# Fitting a minibinder to a CDI immunity protein

How can a small binder cover exposed aromatic side chains while also satisfying the polar and charged groups around them? That is the problem at this site on a CDI immunity protein domain-containing protein from Bacillaceae.

Target sequence: MQNRQDDYQLIIDGFKKSGRTKSFVTAVLARFAVDYDFLKILNGFYNENVLRRDTIGVIYSDEYDEYDEGYFGEDRVLFYFGVDEDWYDILTYDELCEYLQVVCEIYADIHEDKAKEVYEYMDKIKKKYGVM

Starting 80-residue binder: SKKTEEEKAMEEVLLAAINQGFRMNVIKAVKELFELLIKQGLSTQEAFDFVAKIVEENKDDEELLKKILDYLIEQLKKAQ

Modelled complex:
Amino acid sequence: MQNRQDDYQLIIDGFKKSGRTKSFVTAVLARFAVDYDFLKILNGFYNENVLRRDTIGVIYSDEYDEYDEGYFGEDRVLFYFGVDEDWYDILTYDELCEYLQVVCEIYADIHEDKAKEVYEYMDKIKKKYGVM
Amino acid sequence: SKKTEEEKAMEEVLLAAINQGFRMNVIKAVKELFELLIKQGLSTQEAFDFVAKIVEENKDDEELLKKILDYLIEQLKKAQ
Repeated sequence: MQNRQDDYQLIIDGFKKSGRTKSFVTAVLARFAVDYDFLKILNGFYNENVLRRDTIGVIYSDEYDEYDEGYFGEDRVLFYFGVDEDWYDILTYDELCEYLQVVCEIYADIHEDKAKEVYEYMDKIKKKYGVM
Repeated sequence: SKKTEEEKAMEEVLLAAINQGFRMNVIKAVKELFELLIKQGLSTQEAFDFVAKIVEENKDDEELLKKILDYLIEQLKKAQ
């Protein structure tokens, strides 16, 4: 099956077309959509406890004490991907919802049997952060 | 910032590989090949062009790309 590469490119192209240009966010989300259980990933975004591995992951700032050396600001979400510790991008919650909307729409188009659950998670996440 | 021309070029080729969706072992191989070419005396532009061409020519066959990268890395290490 070669669907992974095609699906990945659809998602990356979708981010480009929508003007979403934070490369480590788009790379992480595209890989979450094609290499992992994306519904589990969305559940993690809702619960602010998302997949973390050595070279790919998401960190919410609220798990840090503001005096910690690694703190990156209030109400922020950090996406890391790569072999170097400076390979990350940071989003606000509004930006998070914007990026998630793009990948969720494309994922739902690819996986019609999961579309209802995907949009249910997207709505719950938007409601959590006060995004209409 | 204070990133060197070499560091900027390496990041550009790695971001291209990342955006192609390659797995991490391939991305690490791309990084290692670039570094070895610089160590062998290629200019930043020559190393970038060489690696970028290999990645582009093999973007549709990640398994073959990994084998090509591993072969080149091994040959460059032997030439030292």

In the binder's first helix, L14, L15 and I18 meet the target's aromatic F24, F81 and W87. Binder residues 18 to 22, running into a loop, make backbone hydrogen bonds with target R4, Q5, Y8, Q9 and R31. The second helix rests on the area around target F81 and V83.

All structures and binding effects here are computed, with none measured. Each trial mutates the current lead, the best design so far.

## N19->L and I27->S

Do N19->L and I27->S together strengthen, weaken or preserve binding?

They weaken it greatly, by this estimate. Binder N19 makes a backbone hydrogen bond with target Q9, and binder I27 lies against target F81. The variant has no reliable pose, and neither mutation can be blamed separately.

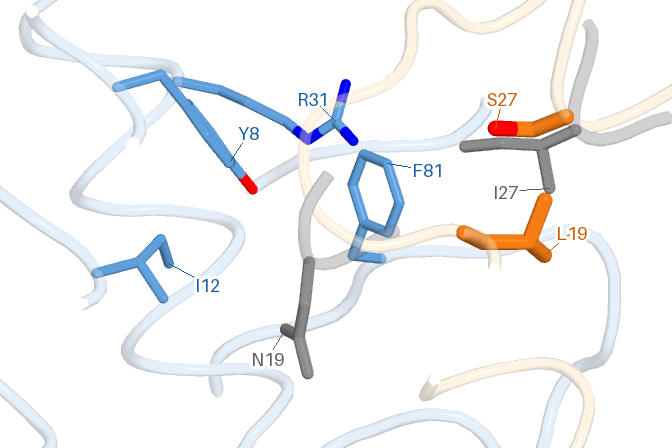
N19->L and I27->S overlaid on the earlier pose, with old side chains gray, new ones orange and target Y8, I12, R31 and F81 blue. Here and below, any dashes link polar atoms that lie close in one sampled model; the text follows the consensus of the predictions, so the two can differ.

## E12->Q

What happens to affinity when E12->Q is introduced?

Predicted affinity holds about steady. Neither the acid nor the amide at this first-helix position keeps contact with the target, and the starting design remains the current lead.

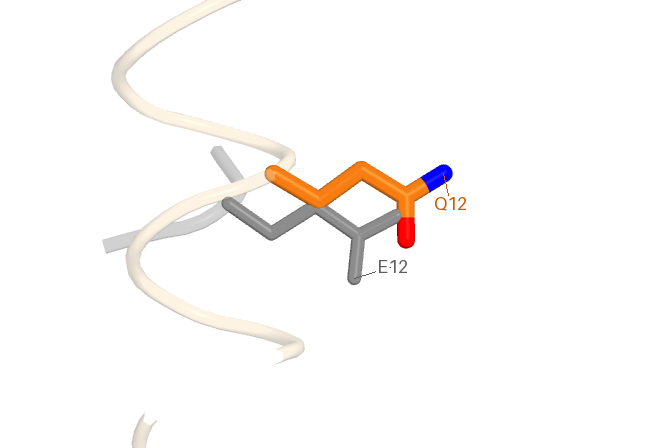
E12->Q, with no target residue close enough to draw.

## D60->K

Does the D60->K variant bind more tightly or more loosely than the current lead?

More tightly, in the prediction, so K60 is carried forward. This loop position changes from negative to positive, but neither residue steadily touches the target, so contacts do not explain the gain.

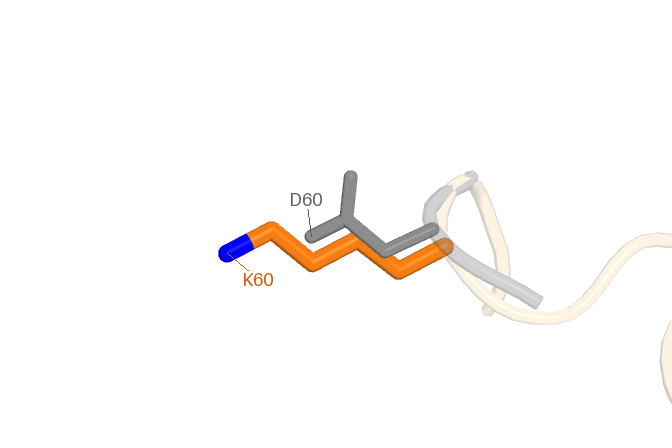
D60->K, with no target residue nearby.

## I27->A

Is the I27->A variant expected to keep, gain or lose binding?

It is expected to lose a great deal. Alanine lacks most of the hydrocarbon that the second helix's I27 sets against target F81, and no dependable pose remains. The shorter side chain probably leaves a gap.

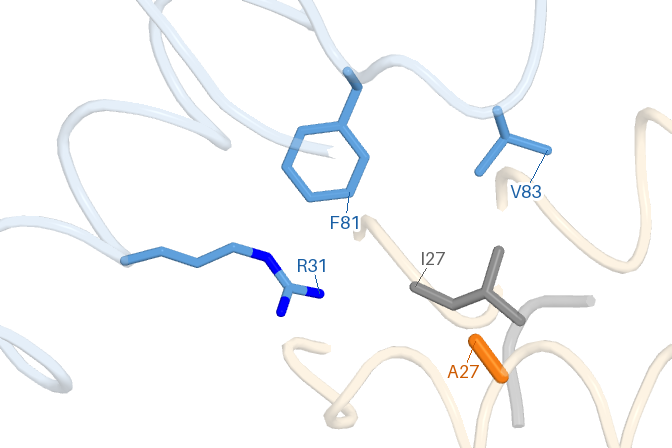
I27->A beside target R31, F81 and V83.

## K3->Y

Is K3->Y neutral as far as binding goes?

No, it is predicted to be detrimental. K3, near the binder's N-terminus, has no lasting target contact, and tyrosine only grazes target D86. Elsewhere, binder M24 loses its packing against target V83, which may account for the decline.

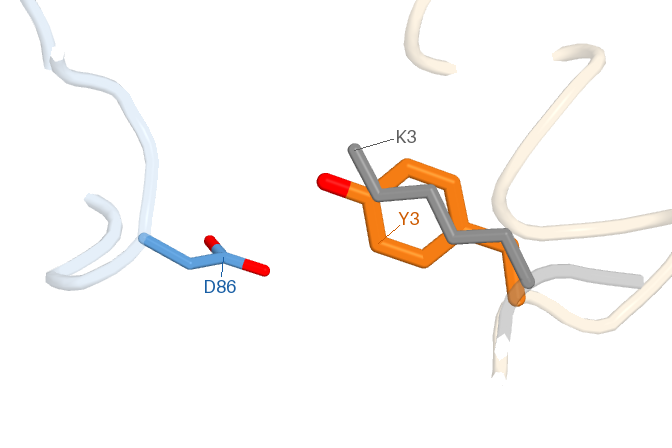
K3->Y near target D86.

## K31->Y

How does K31->Y change binding?

It erodes predicted binding. The second helix's K31 lies against target V83, whereas tyrosine finds no steady partner, and binder M24 also slips off V83. A rigid ring seems to fit here less well than a flexible chain.

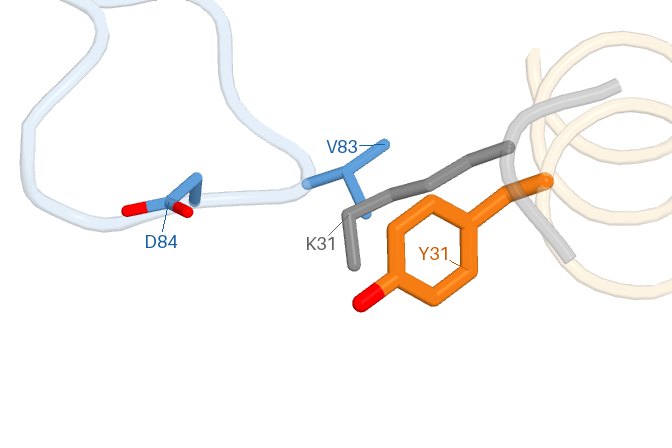
K31->Y beside target V83 and D84.

## G21->N and R23->S

Do G21->N and R23->S strengthen, weaken or preserve binding?

They weaken it sharply, by this estimate. In the binder's loop, G21 makes a backbone hydrogen bond with target R4, while R23 leans on that same arginine, despite their like charges, and forms a salt bridge with target D35. The variant cannot be placed with confidence, and either mutation could be responsible.

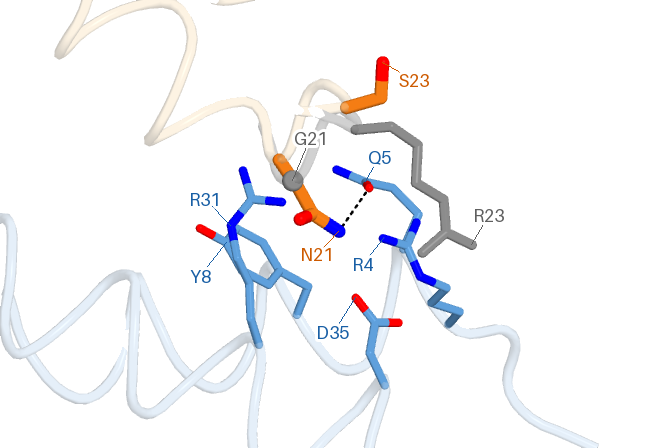
G21->N and R23->S with target R4, Q5, Y8, R31 and D35.

## G21->F

What happens to affinity with G21->F?

Computed affinity falls steeply. Glycine's backbone hydrogen bond with target R4 gives way to a complex with no settled arrangement. The loop may need backbone angles that glycine adopts easily, or may lack room for a ring.

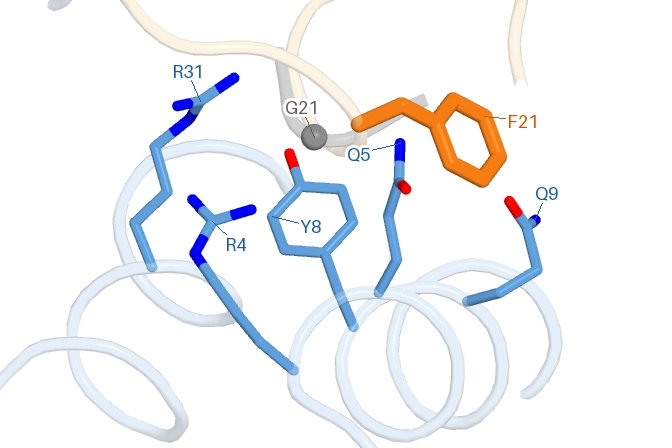
G21->F overlaid on the earlier pose, among target R4, Q5, Y8, Q9 and R31.

## L14->F and F22->G

Does the variant with L14->F and F22->G bind more tightly or more loosely?

Far more loosely, as modelled. Binder L14 rests on target W87, and binder F22 makes a backbone hydrogen bond with target R31, but the variant has no convincing pose. Crowding in the helix or a floppier loop could each contribute.

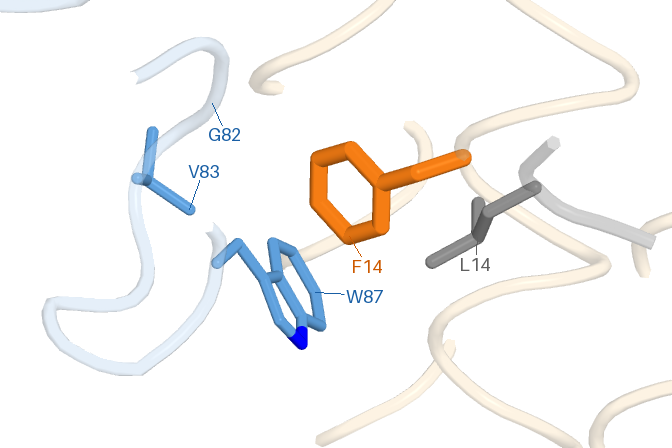
L14->F, one of the two mutations, beside target G82, V83 and W87.

## L15->I

Is the L15->I variant expected to keep, gain or lose binding?

It is expected to lose binding. Leucine in the first helix sits against target F24, while isoleucine merely brushes target S23. The two are the same size, so branching nearer the backbone probably costs the reach to that ring.

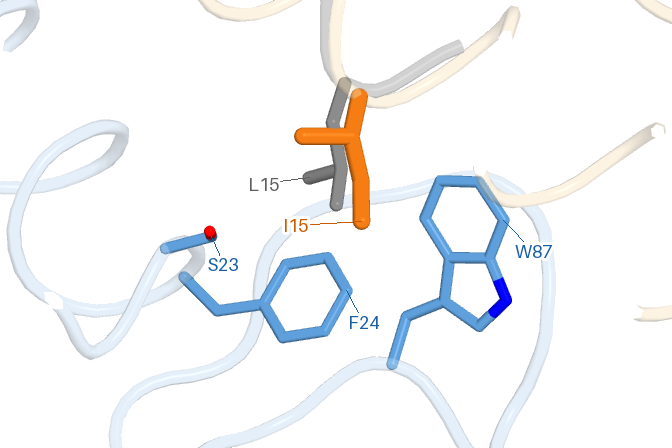
L15->I with target S23, F24 and W87.

## L14->Q

Is L14->Q a neutral mutation?

No, the computed effect is detrimental. Glutamine meets target W87 as leucine does, but binder R23 loses its salt bridge with target D35, and binder M24 and K31 leave target V83. A polar amide against the ring may shift how the binder sits.

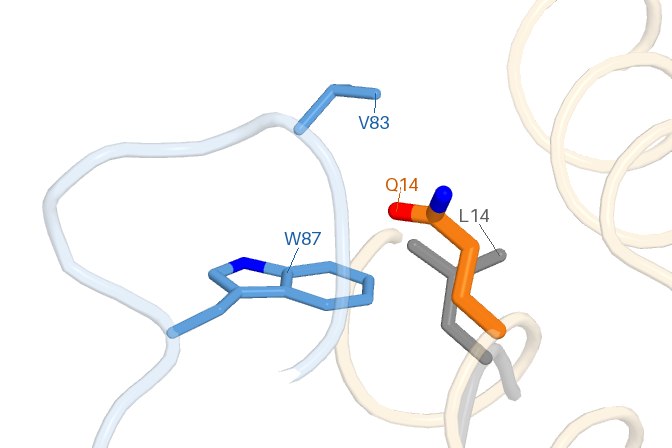
L14->Q beside target V83 and W87.

## G21->L and F22->E

How do G21->L and F22->E change binding?

They severely erode modelled binding. The original loop residues make backbone hydrogen bonds with target R4 and R31, whereas the variant's placement is uncertain. The result fits a need for glycine, though exchanging a ring for an acid may also matter.

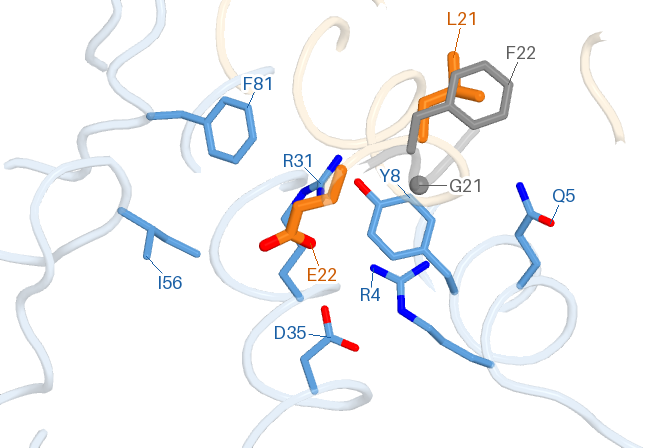
G21->L and F22->E overlaid on the earlier pose, with target residues including R4, Y8, R31 and D35.

## F22->I

Does F22->I strengthen, weaken or preserve binding?

It weakens binding, by this estimate. Both residues make the loop's backbone hydrogen bond with target R31, so the contacts leave the loss unexplained. Isoleucine's branched shape may suit the loop less well.

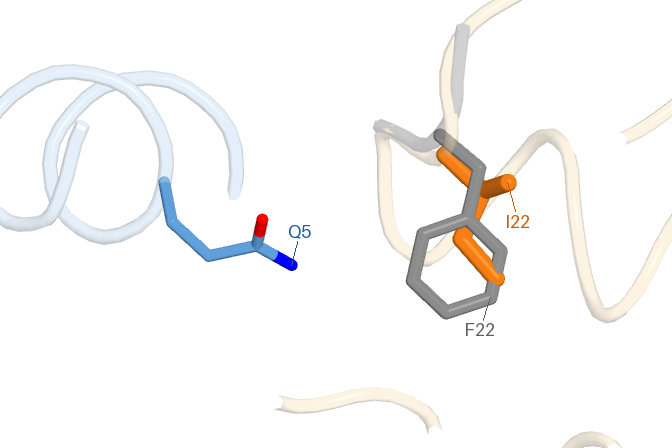
F22->I near target Q5.

## I27->Q

What happens to affinity when I27->Q is introduced?

Predicted affinity falls sharply. Isoleucine covers target F81, while glutamine yields no trustworthy pose. Taken with the alanine result, this suggests that the position needs both bulk and nonpolar character.

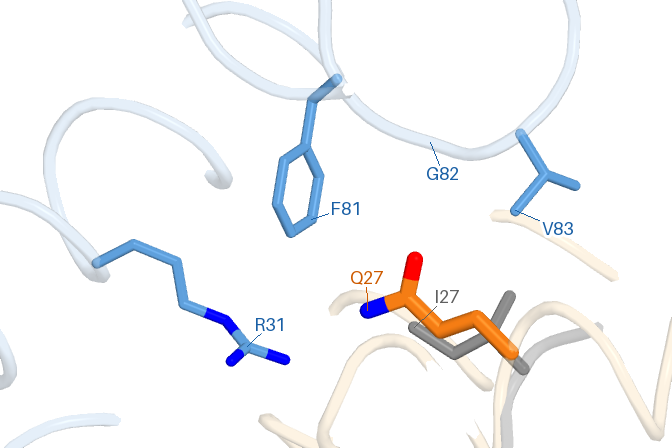
I27->Q with target R31, F81, G82 and V83.

## L14->A

Does the L14->A variant bind more tightly or more loosely than the current lead?

More tightly, as predicted, and A14 joins K60 in the current lead. Alanine keeps leucine's contact with target W87, while binder E11 gains packing against target F24 and binder I27 against target V83. Binder R23 leaves target R4, ending a like-charge contact, but also gives up its salt bridge with target D35. Binder E7 comes near another acid, target D86. A small nonpolar residue may let the helices settle against the hydrophobic surface well enough to outweigh those costs.

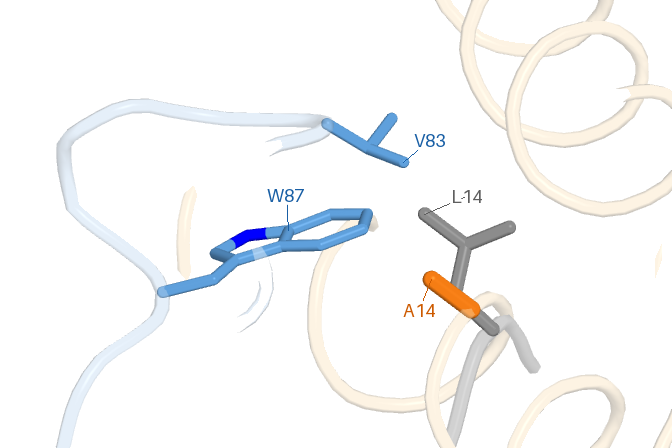
L14->A beside target V83 and W87.

## K31->Y alongside A14

With A14 in place, is the K31->Y variant expected to keep, gain or lose binding?

It is expected to lose heavily. Binder K31 now lies against target D84 and W87 and forms a salt bridge with D84. Tyrosine keeps the W87 contact but offers D84 only a hydrogen bond, and binder I27 comes away from target V83 and W87. Both the lost charge pair and the disturbed packing probably count.

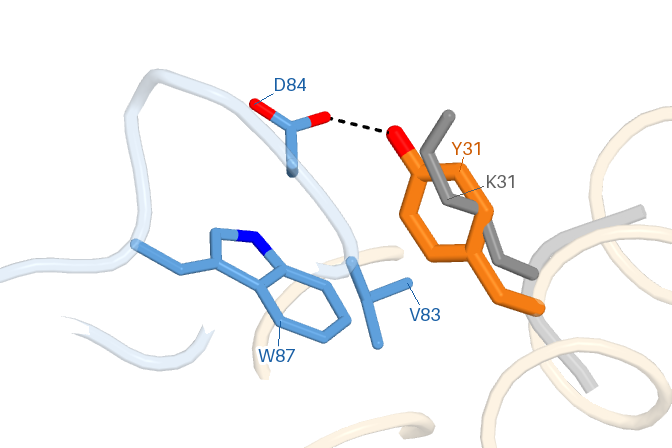
K31->Y with target V83, D84 and W87.

## L15->A and I27->Y

Are L15->A and I27->Y neutral together?

No, they are predicted to be highly detrimental. Binder L15 covers target S23 and F24, and binder I27 fits among target F81, V83 and W87. With one shortened and the other enlarged, no reliable pose emerges. A cavity, a clash or both could be the cause.

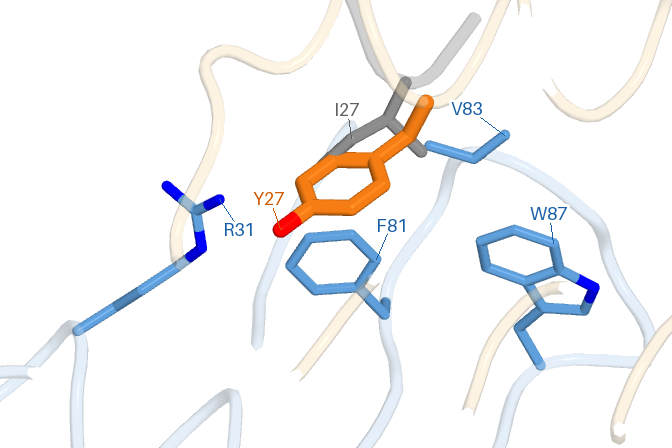
I27->Y, one of the two mutations, with target R31, F81, V83 and W87.

## E12->Q and A16->L

How do E12->Q and A16->L change binding?

They boost predicted binding, and both are carried forward. Neither first-helix position steadily touches the target before or after, so contacts offer no explanation. E12->Q alone makes little difference in the starting design, which hints at a role for L16, but A16->L is not tested separately.

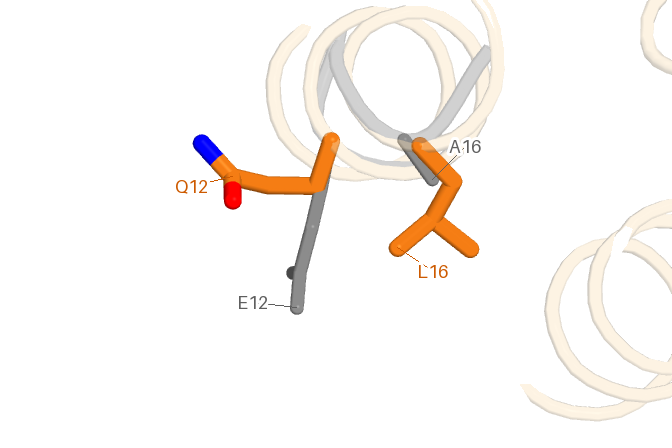
E12->Q and A16->L, with no target residue close enough to show.

## K31->L

Does K31->L strengthen, weaken or preserve binding?

It weakens binding, by this estimate, and the current lead stands. Leucine retains contact with target W87 but loses lysine's packing and salt bridge with target D84. Binder I27 also leaves target V83 and W87, although binder E7 escapes the like charge of target D86. Hydrocarbon alone seems unable to replace lysine.

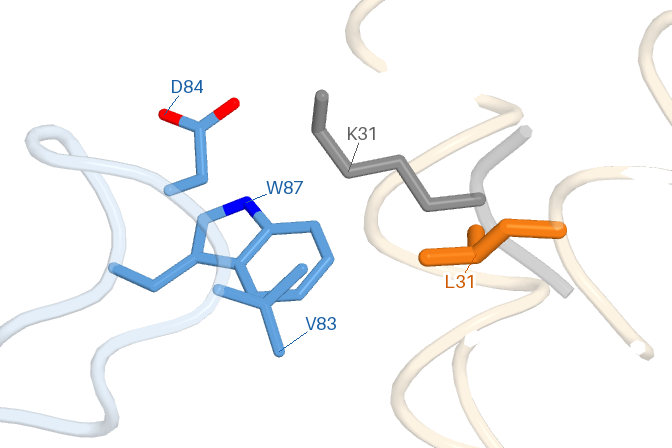
K31->L with target V83, D84 and W87.

## The design with E12->Q, L14->A, A16->L and D60->K

The best design overall carries these four mutations. It has a confidently modelled interface and is predicted to bind far better than the start.

Final sequence: SKKTEEEKAMEQVALLAINQGFRMNVIKAVKELFELLIKQGLSTQEAFDFVAKIVEENKKDEELLKKILDYLIEQLKKAQ

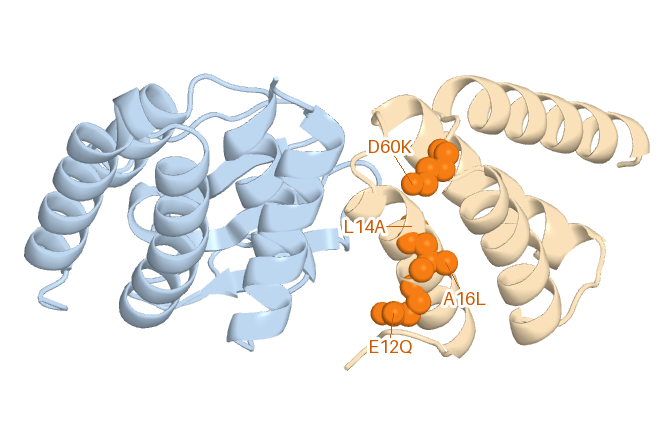
The final complex, with the target pale blue, the binder pale orange and the side chains that differ from the start as orange spheres.

What does this target want from a binder?

The predictions favor closely fitted nonpolar side chains over its rings: binder L15 on target F24, binder I18 and I27 on target F81 and W87, and binder M24 on target T55 and F81. The roles of I18 and M24 rest on modelled contacts alone. Beside target W87, they favor a small alanine at binder position 14 and a lysine at 31 that can pair with target D84.

They also favor keeping the backbone hydrogen bonds of binder residues 18 to 22, with glycine at 21 and phenylalanine at 22. Binder K60 and the Q12 and L16 pair help without any steady target contact. The predictions argue against a bulky residue at binder position 21, a small or polar one at 27, glutamine at 14, isoleucine at 15 or 22, and tyrosine or leucine at 31.